User: How can a helical binder cover a patch of aromatic and aliphatic side chains while accommodating the charged groups at its rim? The patch belongs to a glycosyltransferase subfamily 4-like N-terminal domain-containing protein from the Parcubacteria group.

Target: MRVIHVIPSAFEYFDDIRSRAFKLLDGLHKLGVETEAFTLQYGTPNKAEKSSIKQASPSIHNFIGSFDINSAIENFSDFDIVHLHCPFFGAAGKILRWKKLHPDTPLVLTYYRDVRIVDLMSFFIKLYNGYYLPKFFKLADAVDQFKADDRSLESIAADTILVYNSFWSQKT

Starting minibinder, 83 residues: NRDERIEEIIELLEELAIKLFEKGDDKKNTKKVEQLFSELYDAFEELKKILEDDDDDDDIIDELEELWDKLKKEHRKYIEKDQ

Predicted complex (target, then binder):
């Protein structure tokens, strides 16, 4: 089973979500799921962004930061499952169009929290997700709302694998 | 067609917002920053018109008006800082 994870862009606003997503990826890898990660880079990458990509998941074999968004999304159909970590900012329209063209590839969403307005950028993020998230919820094959609870990372990863496995039983 | 135009505007707003906030150090290029604000105003105005014409959710229109006011405040701050 090969899963690609769409991780929110490198904006500091998403640091909490990225941290949780990378921990999930590590847990899935330890349980034998072949995972790759895709994150959006905008503009010219700075030194910190390049270092963050290399350092974020040294144990994950195929972590991908990409500025070639179209090429990365075209490769989504090579995976068994696409897992989107929300809220996010960037490439939503392209991913949505990809999903409409590939209804047989399962789309899983993890929704971590609402967008909190703290500055002008977070307002654009709120507007963006206000438009795109309802469309993704309608197209998603599974939706997981993240809850701050006392489940271990291993338990969260195991629960996620149960969701992934549900799509295989439907195909057989 | 209407949904396609709305999405085009949202994608344009995404691109312009990123350019504005990533290139904050480009304050030396006042003309480019003023062009970004002008494009943001135009895109936002068109989005508002489309949503108003279809009797869309008043809560969404109120949120867009709040964004417009914040955009004006940031634009004024940029002009004052450039002085």
């Amino acid at each position: 089973m090969r899963v690609i994870h769409v991780i929110p862009s490198a904006f500091e606003y998403f640091d909490d979500i990225r941290s949780r997503a990378f921990k999930l990826l590590d847990g899935l890898h330890k349980l034998g799921v072949e995972t790759e990660a895709f994150t959006l880079q905008y503009g010219t990458p700075n030194k910190a962004e390049k270092s963050s990509i290399k350092q974020a998941s040294p144990s994950i074999h195929n972590f991908i930061g990409s500025f070639d968004i179209n090429s990365a999304i075209e490769n989504f159909s090579d995976f068994d499952i696409v897992h989107l970590h929300c809220p996010f900012f960037g490439a939503a329209g392209k991913i949505l169009r990809w999903k409409k063209l590939h209804p047989d590839t399962p789309l899983v969403l993890t929704y971590y929290r609402d967008v909190r307005i703290v500055d002008l950028m977070s307002f654009f993020i709120k507007l963006y997700n206000g438009y795109y998230l309802p469309k993704f919820f309608k197209l998603a094959d599974a939706v997981d709302q993240f809850k701050a609870d006392d489940r271990s990372l291993e338990s969260i990863a195991a629960d996620t694998i149960l969701v992934y496995n549900s799509f295989w039983s439907q195909k057989t | 067609n209407r949904d396609e135009r709305i999405e085009e505007i949202i994608e344009l707003l995404e691109e312009l917002a990123i350019k504005l906030f990533e290139k904050g150090d480009d304050k030396k290029n006042t003309k480019k920053v003023e062009q970004l604000f002008s494009e943001l105003y135009d895109a936002f105005e068109e989005l508002k018109k489309i949503l108003e014409d279809d009797d869309d959710d008043d809560d969404i229109i109120d949120e867009l008006e709040e964004l417009w006011d914040k955009l004006k405040k940031e634009h004024r701050k940029y002009i004052e800082k450039d002085q």

Reply: All structures and binding outcomes here are computed, with none measured. Binder helix 1 lays Ile10 against target Leu127, Tyr128, Tyr131 and Tyr132, while its Glu7 and Glu11 pair with target Arg97. Helix 3 covers target Phe123. Each design modifies the incumbent, the best so far, and is compared with it.

User: Characterise the effect of L67R on binding.

Reply: Predicted binding suffers. In helix 3, Leu67 rests on target Phe123 and Phe124; arginine keeps Phe123 but trades Phe124 for Ile117. Binder Phe21 also loses target Leu120 and Phe124. A charge probably suits this oily surface poorly.

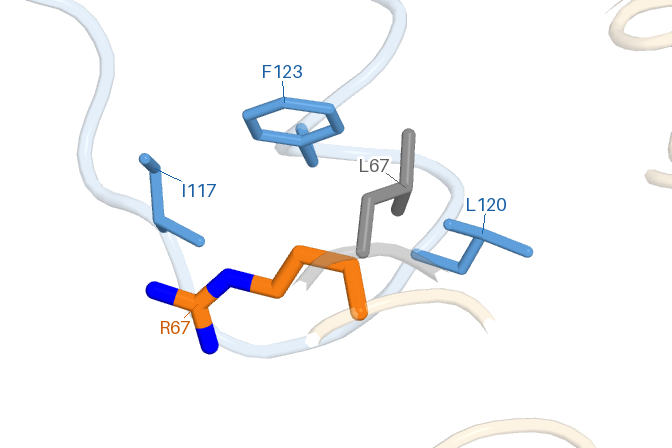
L67R, with the old side chain gray, the new one orange, and target Ile117, Leu120 and Phe123 blue. Throughout, dashed lines are the polar contacts of just the one model drawn; the text counts only contacts that most of the models share.

User: Do A17T and F21Y together tend to improve or spoil binding?

Reply: They are predicted to spoil it. In helix 1, Thr17 adds target Met121 to alanine's contact with Phe124. Tyr21 keeps target Met121 but exchanges Leu120 and Phe124 for Phe11. Either substitution could be responsible.

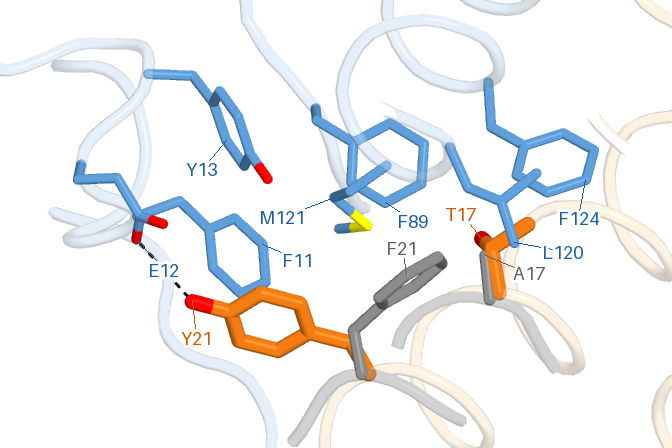
A17T and F21Y near target Phe11, Leu120, Met121 and Phe124.

User: Does the L71M variant hold on more tightly?

Reply: Seemingly not; its modelled grip loosens. Leu71 in helix 3 only grazes target Leu120, whereas methionine reaches Phe123 and Phe124. However, binder Glu7 loses its salt bridge to target Arg97 and hydrogen bond to Tyr132, which may outweigh that gain.

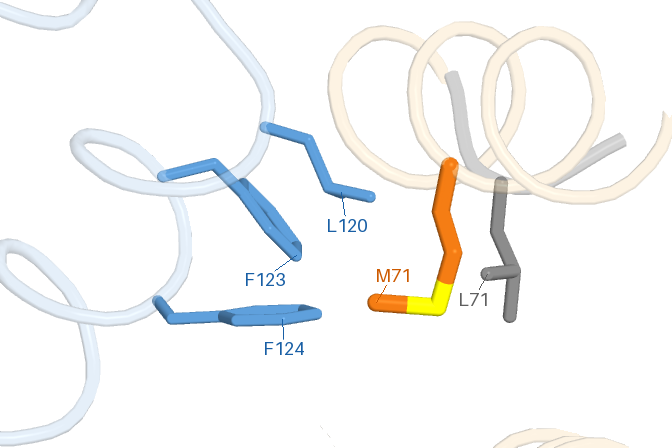
L71M beside target Leu120, Phe123 and Phe124.

User: Are E7I and A17V likely to make the binder stickier?

Reply: No, it is expected to be far less sticky. Binder Glu7 ordinarily bonds to target Arg97 and Tyr132, and binder Ala17 meets target Phe124. Isoleucine cannot make those polar bonds and valine needs more room, but no reliable bound structure emerges to check either explanation.

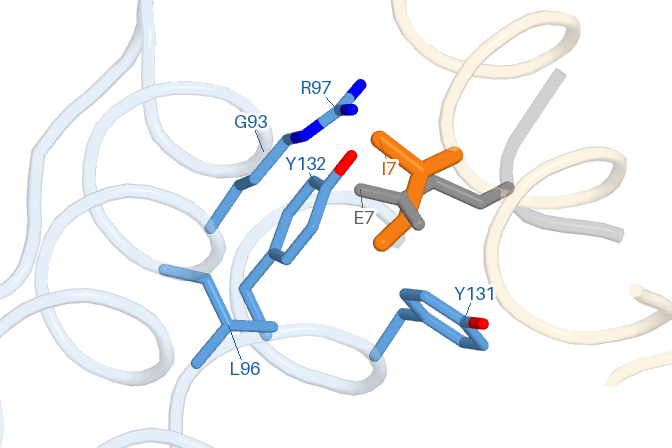
E7I with target Arg97, Tyr131 and Tyr132.

User: What effect do L13Y and L67M have?

Reply: Computed binding suffers greatly. In the incumbent, Leu13 of helix 1 just brushes target Leu127, and binder Leu67 lies against target Phe123 and Phe124. The variant's placement is uncertain, so contacts cannot explain the loss.

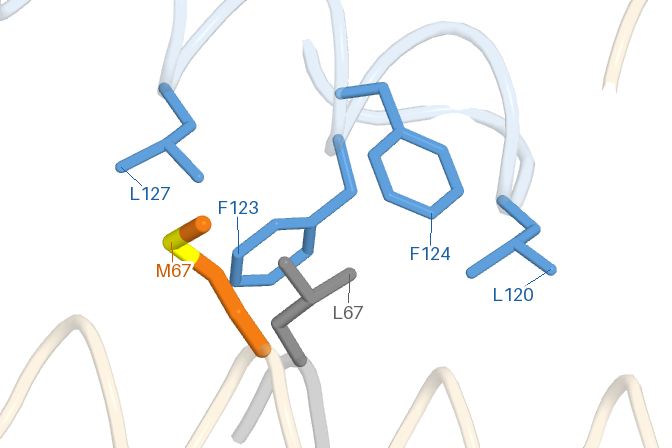
L67M overlaid on the earlier pose, near target Phe123, Phe124 and Leu127.

User: Does I10S with E74D improve or spoil binding?

Reply: The pair is predicted to spoil it badly, leaving no dependable pose. Small, polar serine would cover little of the target's tyrosine cluster, where binder Ile10 sits. Aspartate shortens the helix 3 side chain that reaches target Leu120. The first seems costlier, but neither is isolated.

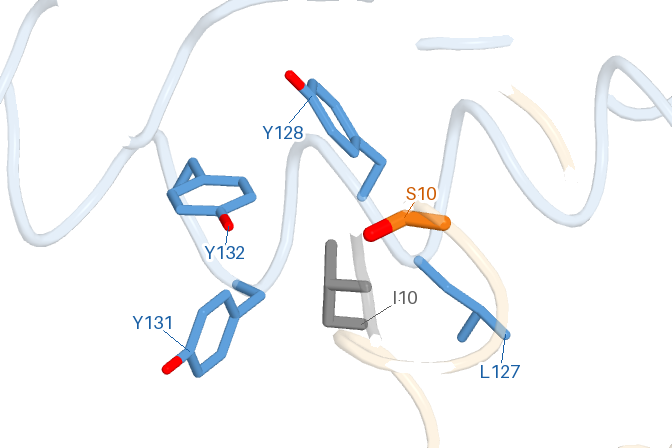
I10S among target Leu127, Tyr128, Tyr131 and Tyr132.

User: Does the design with F21Y and D59E hold on more tightly?

Reply: Seemingly yes, by prediction, and it replaces the starting design as incumbent. Binder Tyr21 again leaves target Leu120 and Phe124 for Phe11, keeping Met121. Position 59 in helix 3 makes no lasting target contact with either side chain. The contrast with the earlier Tyr21 design suggests that A17T is harmful, though D59E may contribute here.

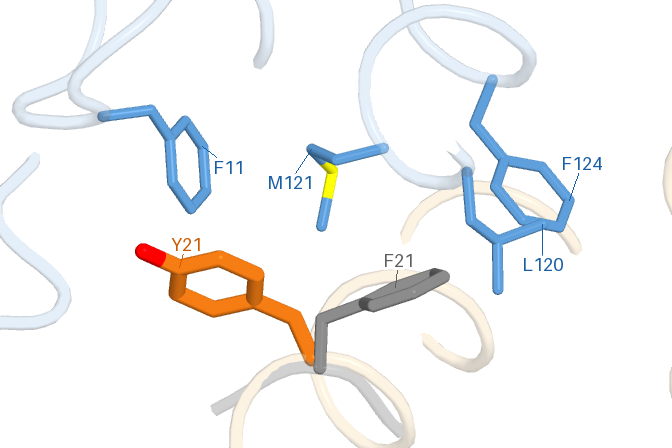
F21Y beside target Phe11, Leu120, Met121 and Phe124.

User: Are I10F and A17V likely to make it stickier?

Reply: No, it is modelled as less sticky. Binder Phe10 meets the same target tyrosines as isoleucine, and Val17 adds target Met121, while binder Leu40 loses target Phe124. Valine may crowd that region, although the two effects cannot be separated.

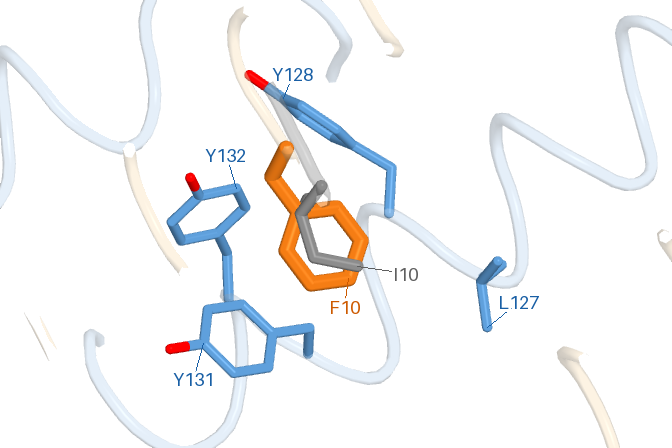
I10F against target Leu127, Tyr128, Tyr131 and Tyr132.

User: Characterise the effect of E63L with L67Y.

Reply: Predicted binding suffers. In helix 3, position 63 moves from target Lys126 to Leu127, and position 67 trades target Leu127 for Ile117 while keeping Phe123. Removing an acid beside lysine could hurt, as could fitting a bulky phenol into leucine's place.

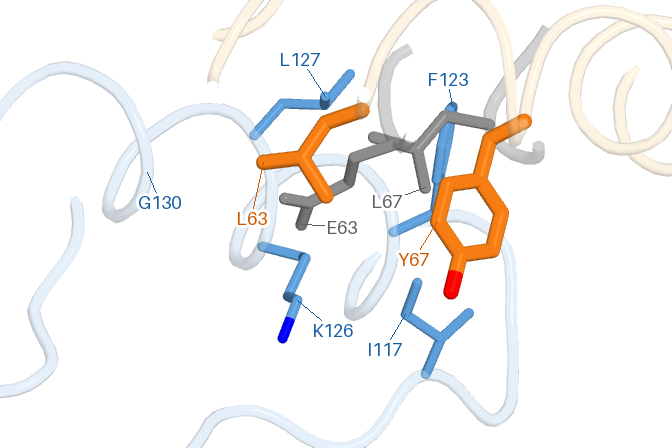
E63L and L67Y near target Ile117, Phe123, Lys126 and Leu127.

User: Do E7L and L64F tend to improve or spoil binding?

Reply: They are expected to spoil it severely, and no trustworthy pose results. Leucine cannot reproduce binder Glu7's bonds to target Arg97 and Tyr132, while phenylalanine may be too large where Leu64 of helix 3 meets target Leu127. Like E7I, E7L comes with a partner, so the glutamate's importance remains an inference.

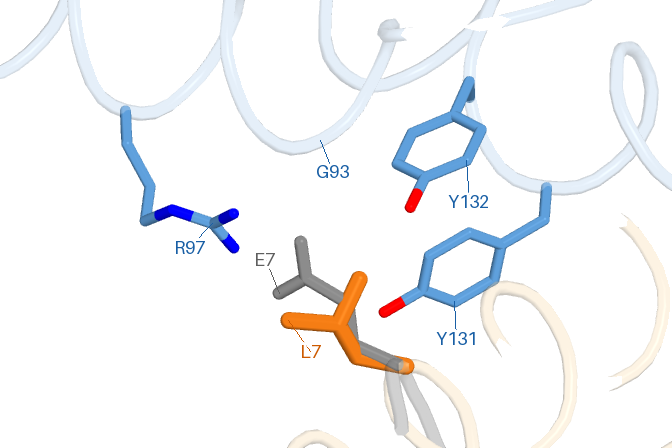
E7L with target Gly93, Arg97, Tyr131 and Tyr132.

User: Does the L64G variant hold on more tightly?

Reply: Seemingly not; its computed grip loosens sharply. Binder Leu64 leans on target Leu127, whereas glycine merely skims Phe123. Losing the side chain probably leaves a hydrophobic gap and makes helix 3 more flexible. New hydrogen bonds from binder Glu14 do not compensate.

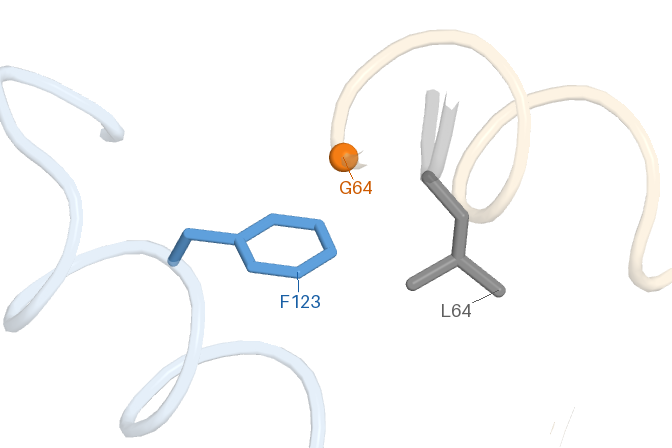
L64G near target Phe123.

User: Is E14I likely to make the binder stickier?

Reply: No, it is predicted to be much less sticky. Either side chain at this helix 1 position touches target Phe89 and Tyr128, and binder Ile10 losing target Tyr132 hardly explains so large a drop. Glutamate's capacity to accept hydrogen bonds, seen in several other designs, may matter.

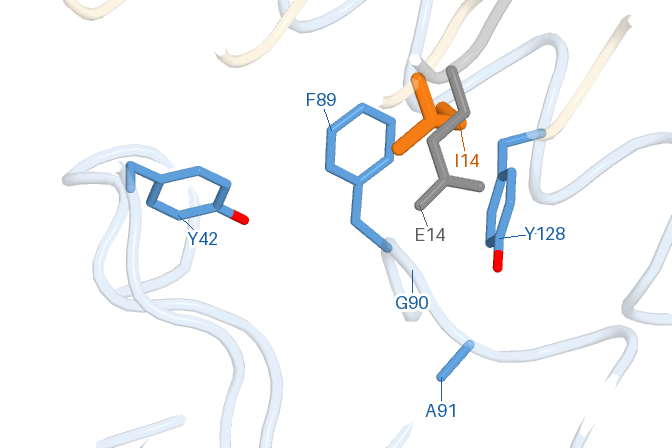
E14I beside target Tyr42, Phe89 and Tyr128.

User: How does F44L affect binding?

Reply: Predicted binding improves, making this the incumbent. Neither residue at this helix 2 position has a steady target contact. Elsewhere, binder Glu14 gains a hydrogen bond to target Tyr42, and binder Glu66 meets target Phe123. The smaller side chain may let the helices settle differently.

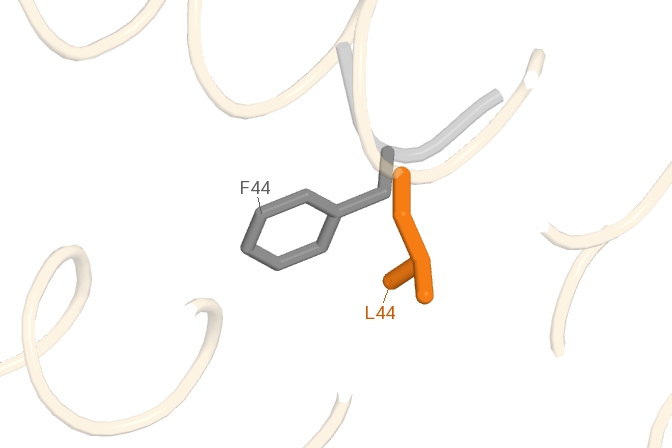
F44L, with no target residue close enough to draw.

User: Do S38D and K48Q improve or spoil binding?

Reply: They tend to spoil it in the predictions. Both helix 2 positions lack persistent target contacts before and after, and binder Leu71 even gains target Leu120. The contacts leave this loss unexplained.

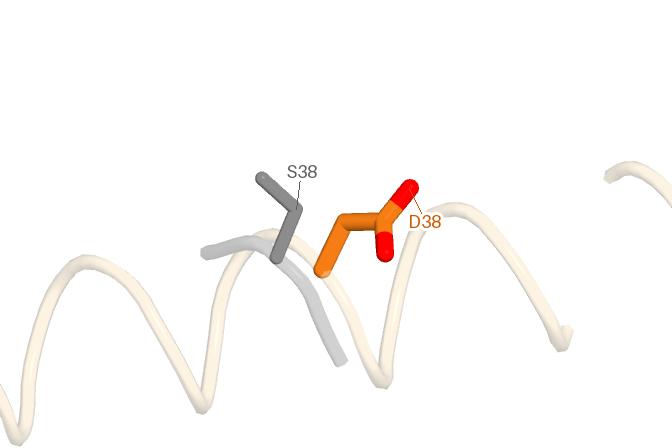
S38D, with no target residue within drawing range.

User: Does the design with I10F and I18L hold on more tightly?

Reply: Seemingly yes, as modelled, and it becomes the incumbent. Binder Phe10 retains target Leu127 and the tyrosine cluster, where a ring plausibly offers broader contact. Further along helix 1, Leu18 keeps target Phe11 and Tyr42 but releases Phe89. Binder Glu7 and Glu11 lose hydrogen bonds to target Tyr132, while Glu11 gains a salt bridge to target Lys94. The credit belongs to the pair.

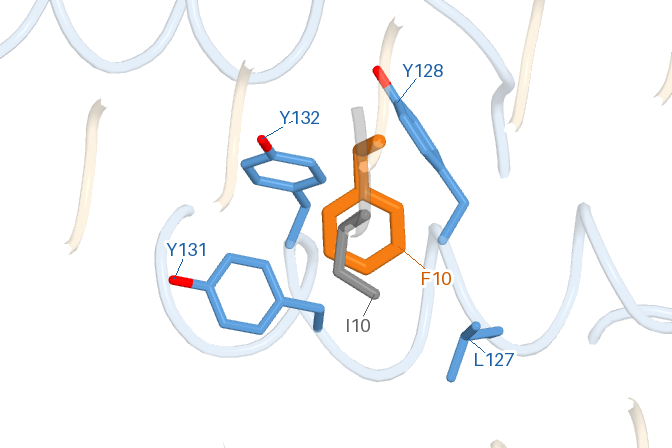
I10F among target Leu127, Tyr128, Tyr131 and Tyr132.

User: Is A17V alone likely to make it stickier?

Reply: No, it is expected to be far less sticky. Valine touches target Met121 and Phe124 just as alanine does, but binder Glu14 loses packing against target Tyr42, and binder Leu20 loses target Leu120. A branched side chain may wedge the surfaces apart or strain the helix, consistent with every design carrying valine or threonine here.

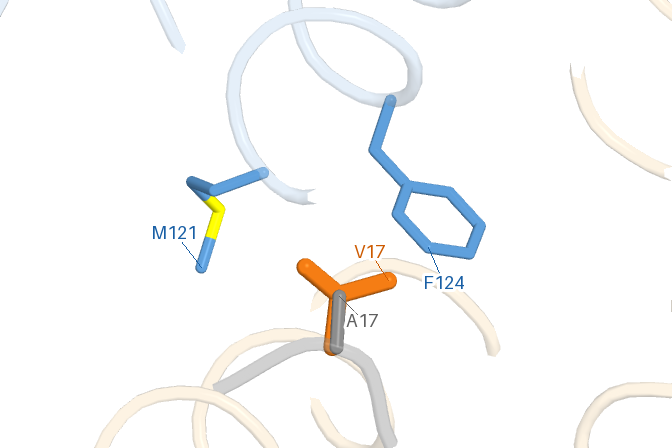
A17V against target Met121 and Phe124.

User: Which design is best overall, and what does this target want?

Reply: The best carries I10F, I18L, F21Y, F44L and D59E. Its interface is confidently modelled, and its predicted binding is far better than the starting design's.

Final sequence: NRDERIEEIFELLEELALKLYEKGDDKKNTKKVEQLFSELYDALEELKKILEDDDDDDEIIDELEELWDKLKKEHRKYIEKDQ

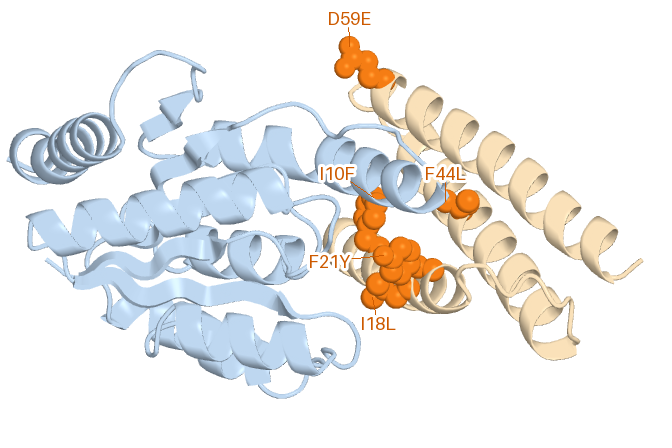
The final complex, with the target pale blue, the binder pale orange and substituted side chains as orange spheres.

The predictions favor a large hydrophobic residue at binder position 10 against the target's tyrosine cluster, and small alanine at 17 against target Met121 and Phe124. Binder Leu18 and Tyr21 cover target Phe11, with Tyr21 also hydrogen bonding to target Glu12, though neither is assessed alone. On helix 3, leucines suit position 64 and the contact of 67 with target Phe123 and Phe124. Away from the interface, leucine is preferred to phenylalanine at 44.

Around that hydrophobic centre, they favor keeping binder Glu7 and Glu11 near target Lys94 and Arg97, and binder Glu14 beside target Tyr42. They disfavor branching at 17, arginine at 67, glycine at 64, methionine at 71, and a hydrophobic replacement for the glutamate at 14 or, less certainly, at 7.